A binder for this site had to solve a mixed chemical problem: a surface made largely of loops, with acidic and basic side chains scattered among exposed backbone and small hydrophobic patches. Burying a polar group there would cost it its water, so the binder needed to offer something in return. The target was a bacterial gamma-butyrobetaine hydroxylase-like N-terminal domain-containing protein, and the binder was an antibody Fv.

The target sequence: MTVAFQSGESFTFPAEYLRVMSPSAEVQGHSPLDRKTVGGKRSVGIVDLEQVGNYALKIIFDDQHDTGMYTWDLLYQLGRDHDALWAEYLGELEAKGLSRDVPGQA

The starting design: VH: QVQLVQSGAEVKKPGASVKVSCKASGYTFTDYNINWMRQAPGQGLEWMGWIVTKRGKAKYADKFQGRVTFTLDTSISTAYMELSRLRSDDTAVYYCARHDSDNRVADYWGQGTLVTVSS VL: DVVMTQSPLSLPVTLGQPASISCRSSQSLLDIDGDTGLHWYLQKPGQSPQLLIYKVSNRFSGVPDRFSGSGSGTDFTLKISRVEAEDVGVYYCMQMTYVPSTFGQGTKLEIK

Backbone model:
């Protein structure tokens, strides 16, 4: 998914990145850094997008996760900080003995 | 009262196609997505994929990709599953189920449709 | 694919006695929102599956309180505190945290 902002910046978001940084309904107002570390999402895709008002995007993933609302401010933050957040996520996977892959995936 | 009513049993030859219908009632059809499962005789359950009822976009399990198509007719609150190039190991009871996105669970199931594939 | 392993596969039980069914996943089923996509179904003879327990421990509408679920991560348990004749059938655990969604092999509960 690629999003262009009024700043002139344009970011391309891998589906896995959006999925593992997904905000939850139970964790309102928290930064992406407060997210639980979840592995096994390398092959996740986006099925659909739903606009919510004028300021958010609901992303429907192919694992049927659709409870996260991505505000444009959040998407900007995720795009701007992508390399740092991704490196931190990979480090958390390693520290917890998790993988991007589901065990036994063909 | 939520109810999913499926079309009747079918007997097909190898190489043919089958289309199973799933008519929903007792709720707003486009508020919940539809999952499809199957169960070979005397065997366990297998997930085939799902369709977004608001927009008609679908995800198929890799095993069925290229052979299965999910479609909708929202005017009659009905979902369809079409499986092509049938083989004898496609003999199964096919189920539709309503998906509760908030709890990520298939909560109400249709009665099942037996599809028999034999020479 | 996430492999779901049920134990036992056959469960003969005396009426009125407790029953316990184990389900183990090959991957943690905990998702980013704190939910665990592990569900339990009963398929009575000649019927379609019916939801008993969703997200580990939540009883679905109309399910008797003798059914309970517990567990976390990769290890989950369904318990029936007092088995009744209507509880006969095949019990399945299902995960919906990962694509593809996958089921355990089933546990056939029978009355001795």

Every structure and binding effect here was computed rather than measured. Binder residues are labelled heavy or light and numbered sequentially along each chain, not by an antibody scheme. The baseline means the best design so far.

## Round 1: light 32

The first replacement was I to T at light position 32, in CDR-L1. The starting design had no reliable pose, so the isoleucine's partners were unknown. Engineered into the baseline, threonine loosened predicted binding. The pose stayed uncertain, leaving no contacts to explain why.

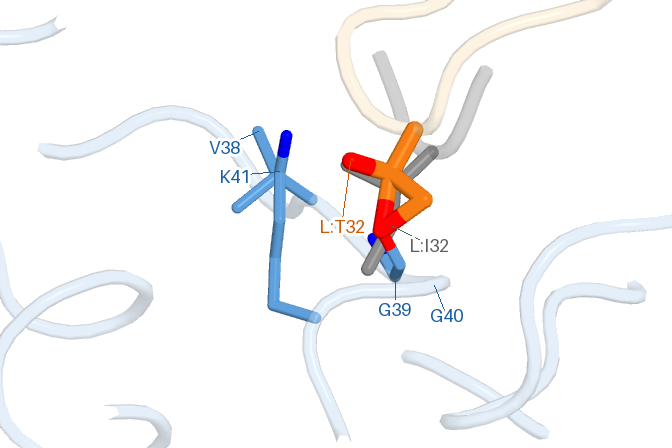
I to T at light position 32, with the old binder laid onto the new pose, the old side chain gray, the new one orange, and target V38 to K41 blue. Throughout, dashed lines are the polar contacts of just the one model drawn; the discussion ignores those that don't recur across predictions.

## Round 2: light 32

Next came I to D at light position 32, putting a charge in place of that same isoleucine. Modelled with the target, the variant seemed a weaker binder, again without a dependable pose. Neither polar replacement was kept.

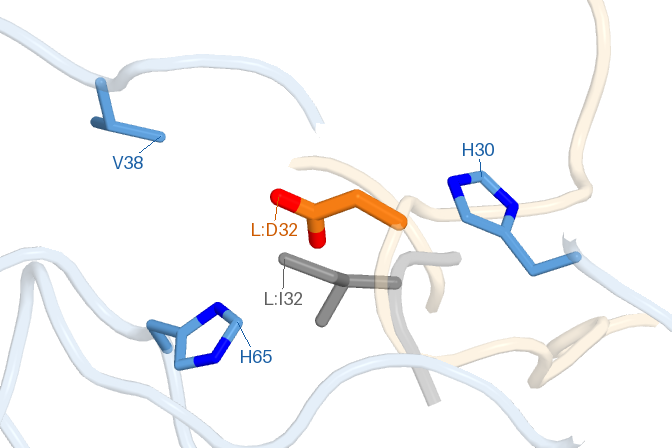
I to D at light position 32, overlaid on the new pose, with target H30, V38 and H65.

## Round 3: heavy 104

R to L at heavy position 104 removed a CDR-H3 charge whose partners were unknown. Against the baseline, it was predicted to give a poorer binder. The model was too uncertain to supply a reason.

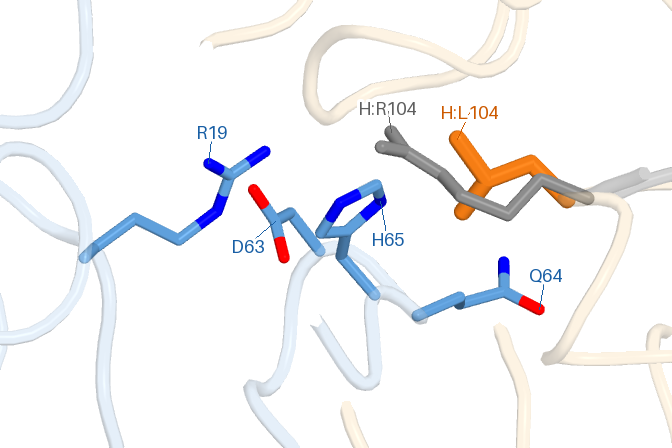
R to L at heavy position 104, with target R19, D63, Q64 and H65.

## Round 4: heavy 101

S to Y at heavy position 101 enlarged another CDR-H3 residue with no established contacts. This variant of the baseline was computed to bind more weakly, and its placement remained unresolved.

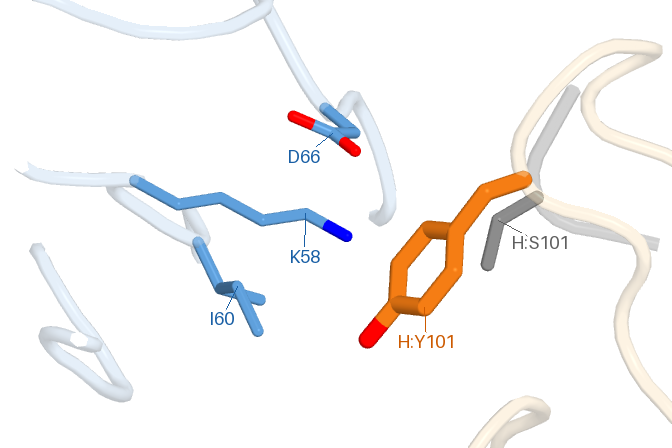
S to Y at heavy position 101, with target K58, I60 and D66.

## Round 5: light 98

Y to V at light position 98 took a ring, its partners still unknown, out of CDR-L3. Built into the baseline, valine loosened predicted binding. No trustworthy structure accounted for the loss.

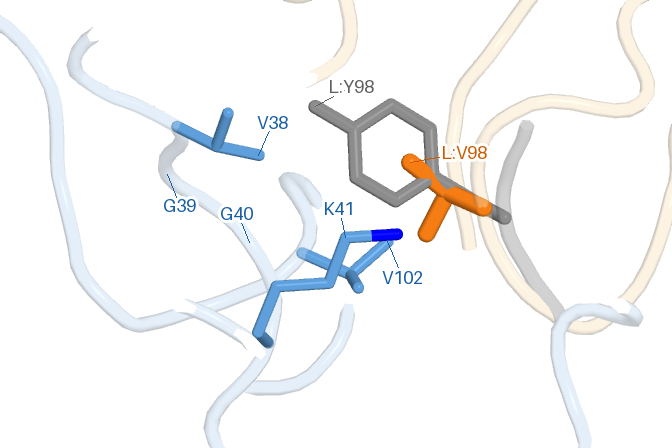
Y to V at light position 98, with target V38 to K41 and V102.

## Round 6: light 33

D to K at light position 33 reversed a CDR-L1 charge that had no assignable partner. The modelled variant appeared to bind more weakly. It too lacked a settled pose, and the starting design remained the baseline.

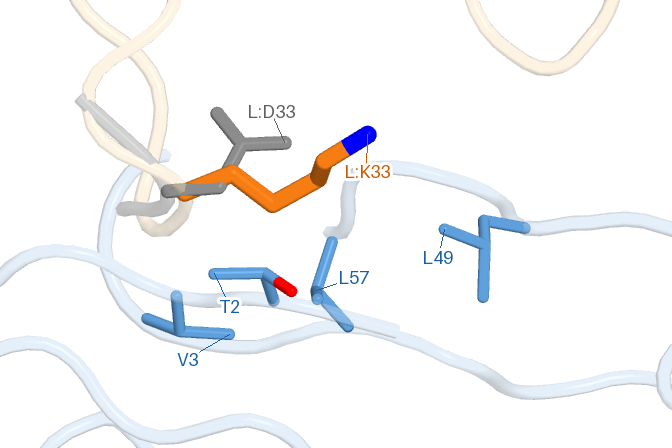
D to K at light position 33, overlaid on the new pose, with target T2, V3, L49 and L57.

## Round 7: heavy 99

H to K at heavy position 99 replaced a CDR-H3 histidine whose contacts were likewise unknown. Against the baseline, lysine was predicted to make a better binder, and it was carried forward.

Now there was a pose to read. The lysine lay against target Q64 and hydrogen-bonded to its backbone. Its long, flexible side chain may have delivered a donor where histidine could not reach.

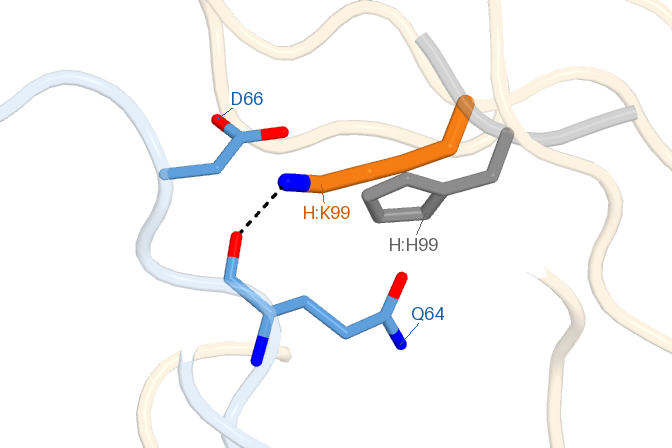
H to K at heavy position 99, with target Q64 and D66.

## Round 8: light 99

V to N at light position 99 changed a CDR-L3 residue resting on target D62 and D63. The variant was a far stronger predicted binder and became the baseline.

Asparagine touched the same two aspartates, and its amide probably suited their polar surroundings better than valine's methyl groups. Elsewhere, light D33 gained contact with target S24 and A25, including a hydrogen bond to S24, so part of the benefit may have been indirect.

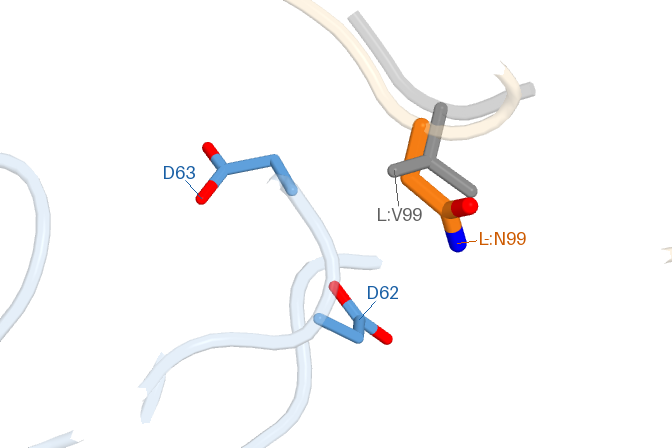
V to N at light position 99, with target D62 and D63.

## Round 9: light 27

Q to M at light position 27 altered a CDR-L1 residue that leaned on target P103. Introduced into the baseline, methionine tightened predicted binding and was kept. It reached target V102 as well as P103, suggesting that a nonpolar side chain covered this hydrophobic patch better than an amide did.

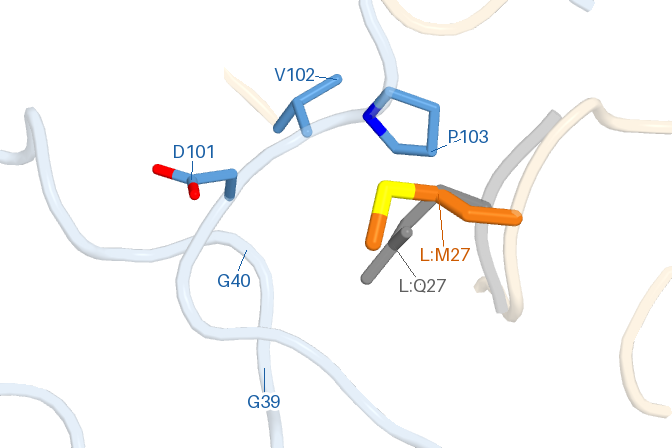
Q to M at light position 27, with target residues including D101, V102 and P103.

## Round 10: light 96

M to H at light position 96 replaced a CDR-L3 methionine that only grazed target D63 and Q64. In the modelled complex, the variant seemed a weaker binder, and it was dropped.

Histidine packed against target Q64 and hydrogen-bonded to it, while light N99 traded its packing on target D62 for a bond to that residue's backbone. However, heavy K99 lost its bond to the Q64 backbone, and heavy V52 left target I60. The new bonds apparently did not repay the disturbance.

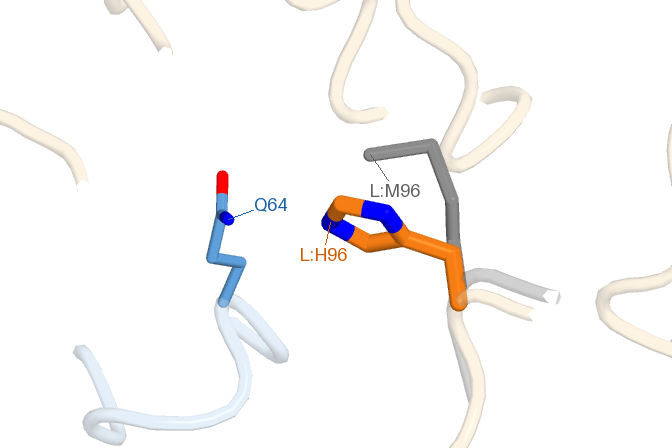
M to H at light position 96, with target Q64.

## Round 11: heavy 35

N to L at heavy position 35 exchanged a CDR-H1 amide that hydrogen-bonded to target Q64. Against the baseline, leucine was predicted to leave a far poorer binder.

It hardly touched Q64, and light D33 lost its bond to target S24. Heavy K99 gained a salt bridge to target D66, and light S101 a hydrogen bond to Q64, but these did not compensate. Leucine is close to asparagine in size, so the likely problem was the missing polar group.

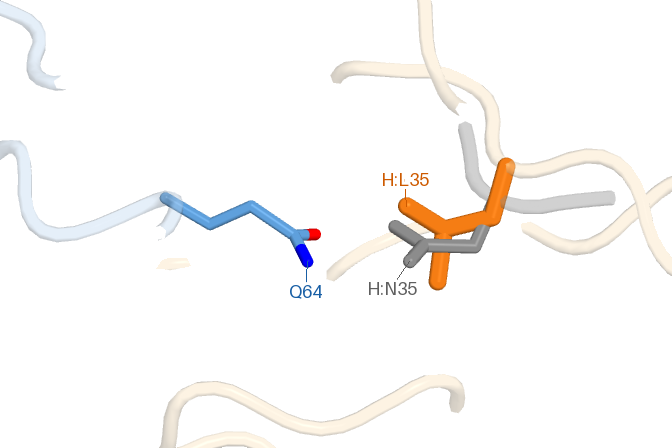
N to L at heavy position 35, with target Q64.

## Round 12: heavy 50

W to Y at heavy position 50 changed a CDR-H2 ring that covered target I60, D62 and Q64 and hydrogen-bonded to the D62 backbone. This variant of the baseline was computed to bind far more weakly.

Tyrosine bonded to the backbone of target F61 but packed only against Q64, and light D33 lost its bond to target S24 and its contact with A25. The smaller ring probably could not span the surface that the indole had covered.

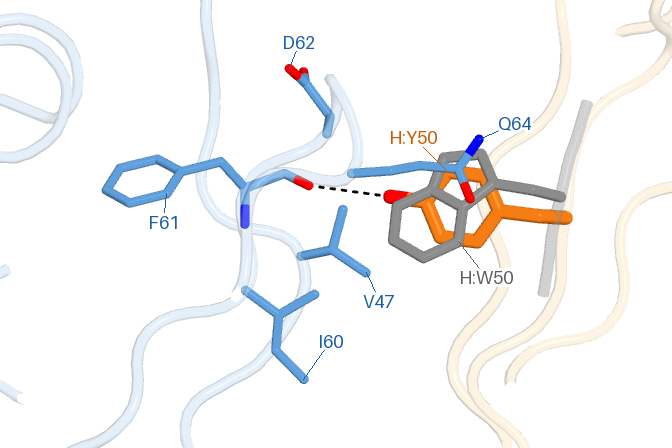
W to Y at heavy position 50, with target V47, I60, F61, D62 and Q64.

## Round 13: heavy 106, light 32 and light 37

Three replacements arrived together: A to L at heavy position 106 in CDR-H3, and, in CDR-L1, I to T at light position 32 and G to P at light position 37. Only the isoleucine had steady contacts, touching target V20, M21 and S22 and sharing a backbone-to-backbone hydrogen bond with K36. Engineered into the baseline, the trio tightened predicted binding, and all three were kept.

Threonine retained that backbone bond, hydrogen-bonded to target R19 and sat against V20 and V38. The leucine and proline made no lasting target contact. Heavy W50 reached target V47, heavy K99 formed a salt bridge with target D66, and heavy R104 bonded to target H65, while light D33 let go of target S24 and A25.

No single replacement could take the credit. The same threonine had hurt the prediction in round 1, so any value it had presumably depended on its companions or on the earlier changes.

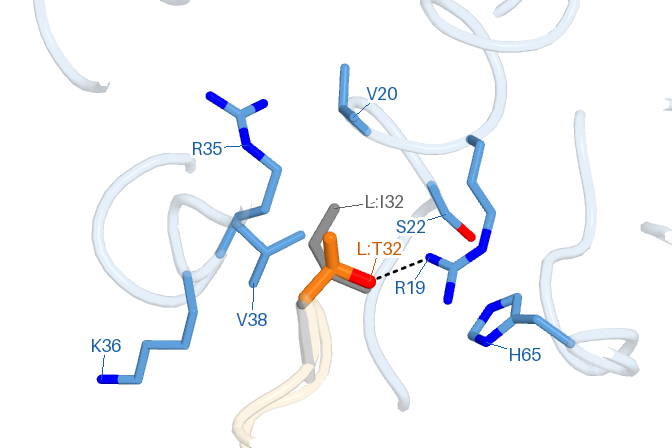
I to T at light position 32, with target residues including R19, V20, K36 and V38.

## Round 14: light 31

D to N at light position 31 neutralized a CDR-L1 aspartate that formed a salt bridge with target R19. Modelled with the target, the variant seemed a much weaker binder.

Asparagine merely brushed target T37 and V38. Hydrogen bonds from heavy R104 to target H65 and from light D1 to target Q105 also disappeared. With the shape nearly unchanged, the charge was probably what mattered.

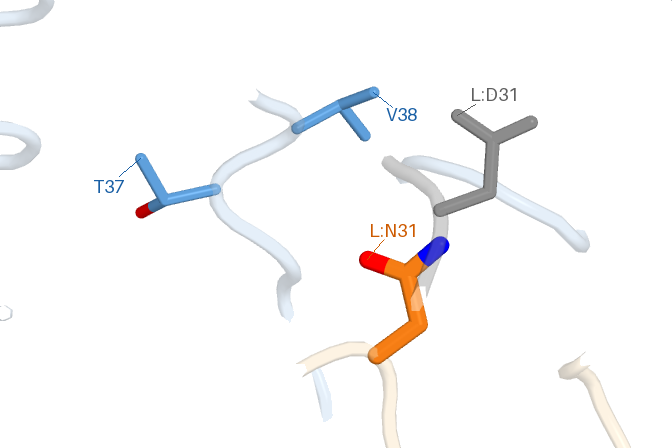
D to N at light position 31, overlaid on the new pose, with target T37 and V38.

## Round 15: heavy 55

R to K at heavy position 55 swapped a CDR-H2 arginine that lay against target D48 in a salt bridge. Predicted binding was about the same, and the baseline stood.

Lysine kept both interactions and bonded to the backbone of target L49. Heavy K57 also gained a bridge to D48, while light D1 lost its bond to target Q105. Either positive side chain seemed to serve.

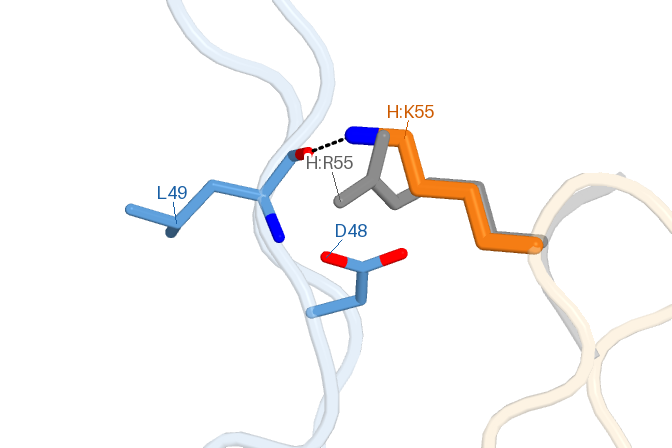
R to K at heavy position 55, with target D48 and L49.

## What the target wanted

The best design came from round 13, with a confidently modelled interface and far better predicted binding than the start. It carried heavy K99 and L106, and light M27, T32, P37 and N99.

Its sequence: VH: QVQLVQSGAEVKKPGASVKVSCKASGYTFTDYNINWMRQAPGQGLEWMGWIVTKRGKAKYADKFQGRVTFTLDTSISTAYMELSRLRSDDTAVYYCARKDSDNRVLDYWGQGTLVTVSS VL: DVVMTQSPLSLPVTLGQPASISCRSSMSLLDTDGDTPLHWYLQKPGQSPQLLIYKVSNRFSGVPDRFSGSGSGTDFTLKISRVEAEDVGVYYCMQMTYNPSTFGQGTKLEIK

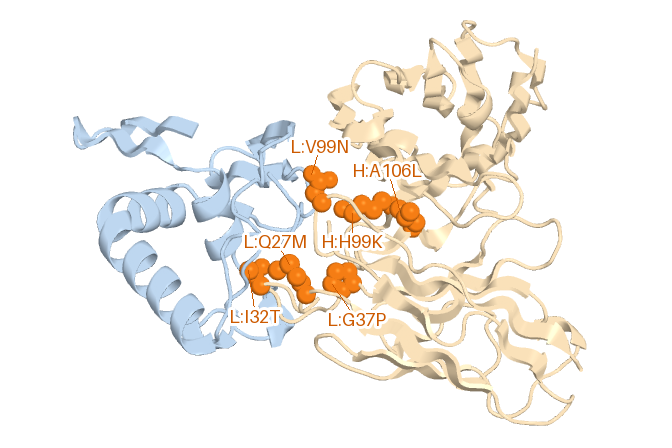
The whole final complex, with the target pale blue, the binder pale orange and the side chains that differ from the start as orange spheres.

The predictions favored a binder organized around the target loop from D62 to D66. That meant lysine at heavy 99 for Q64 and D66, an amide at heavy 35 for Q64, another at light 99 beside the aspartates, and a broad tryptophan at heavy 50 extending onto V47 and I60.

Farther out, they favored a negative charge at light 31 for target R19, a nonpolar side chain at light 27 for target V102 and P103, and either arginine or lysine at heavy 55 for target D48. Heavy L106 with light T32 and P37 was supported only as a set.

The changes to avoid, by these predictions, were neutralizing light 31, shrinking the ring at heavy 50, making heavy 35 hydrophobic, and adding a hydrogen bond at light 96 at the expense of established contacts.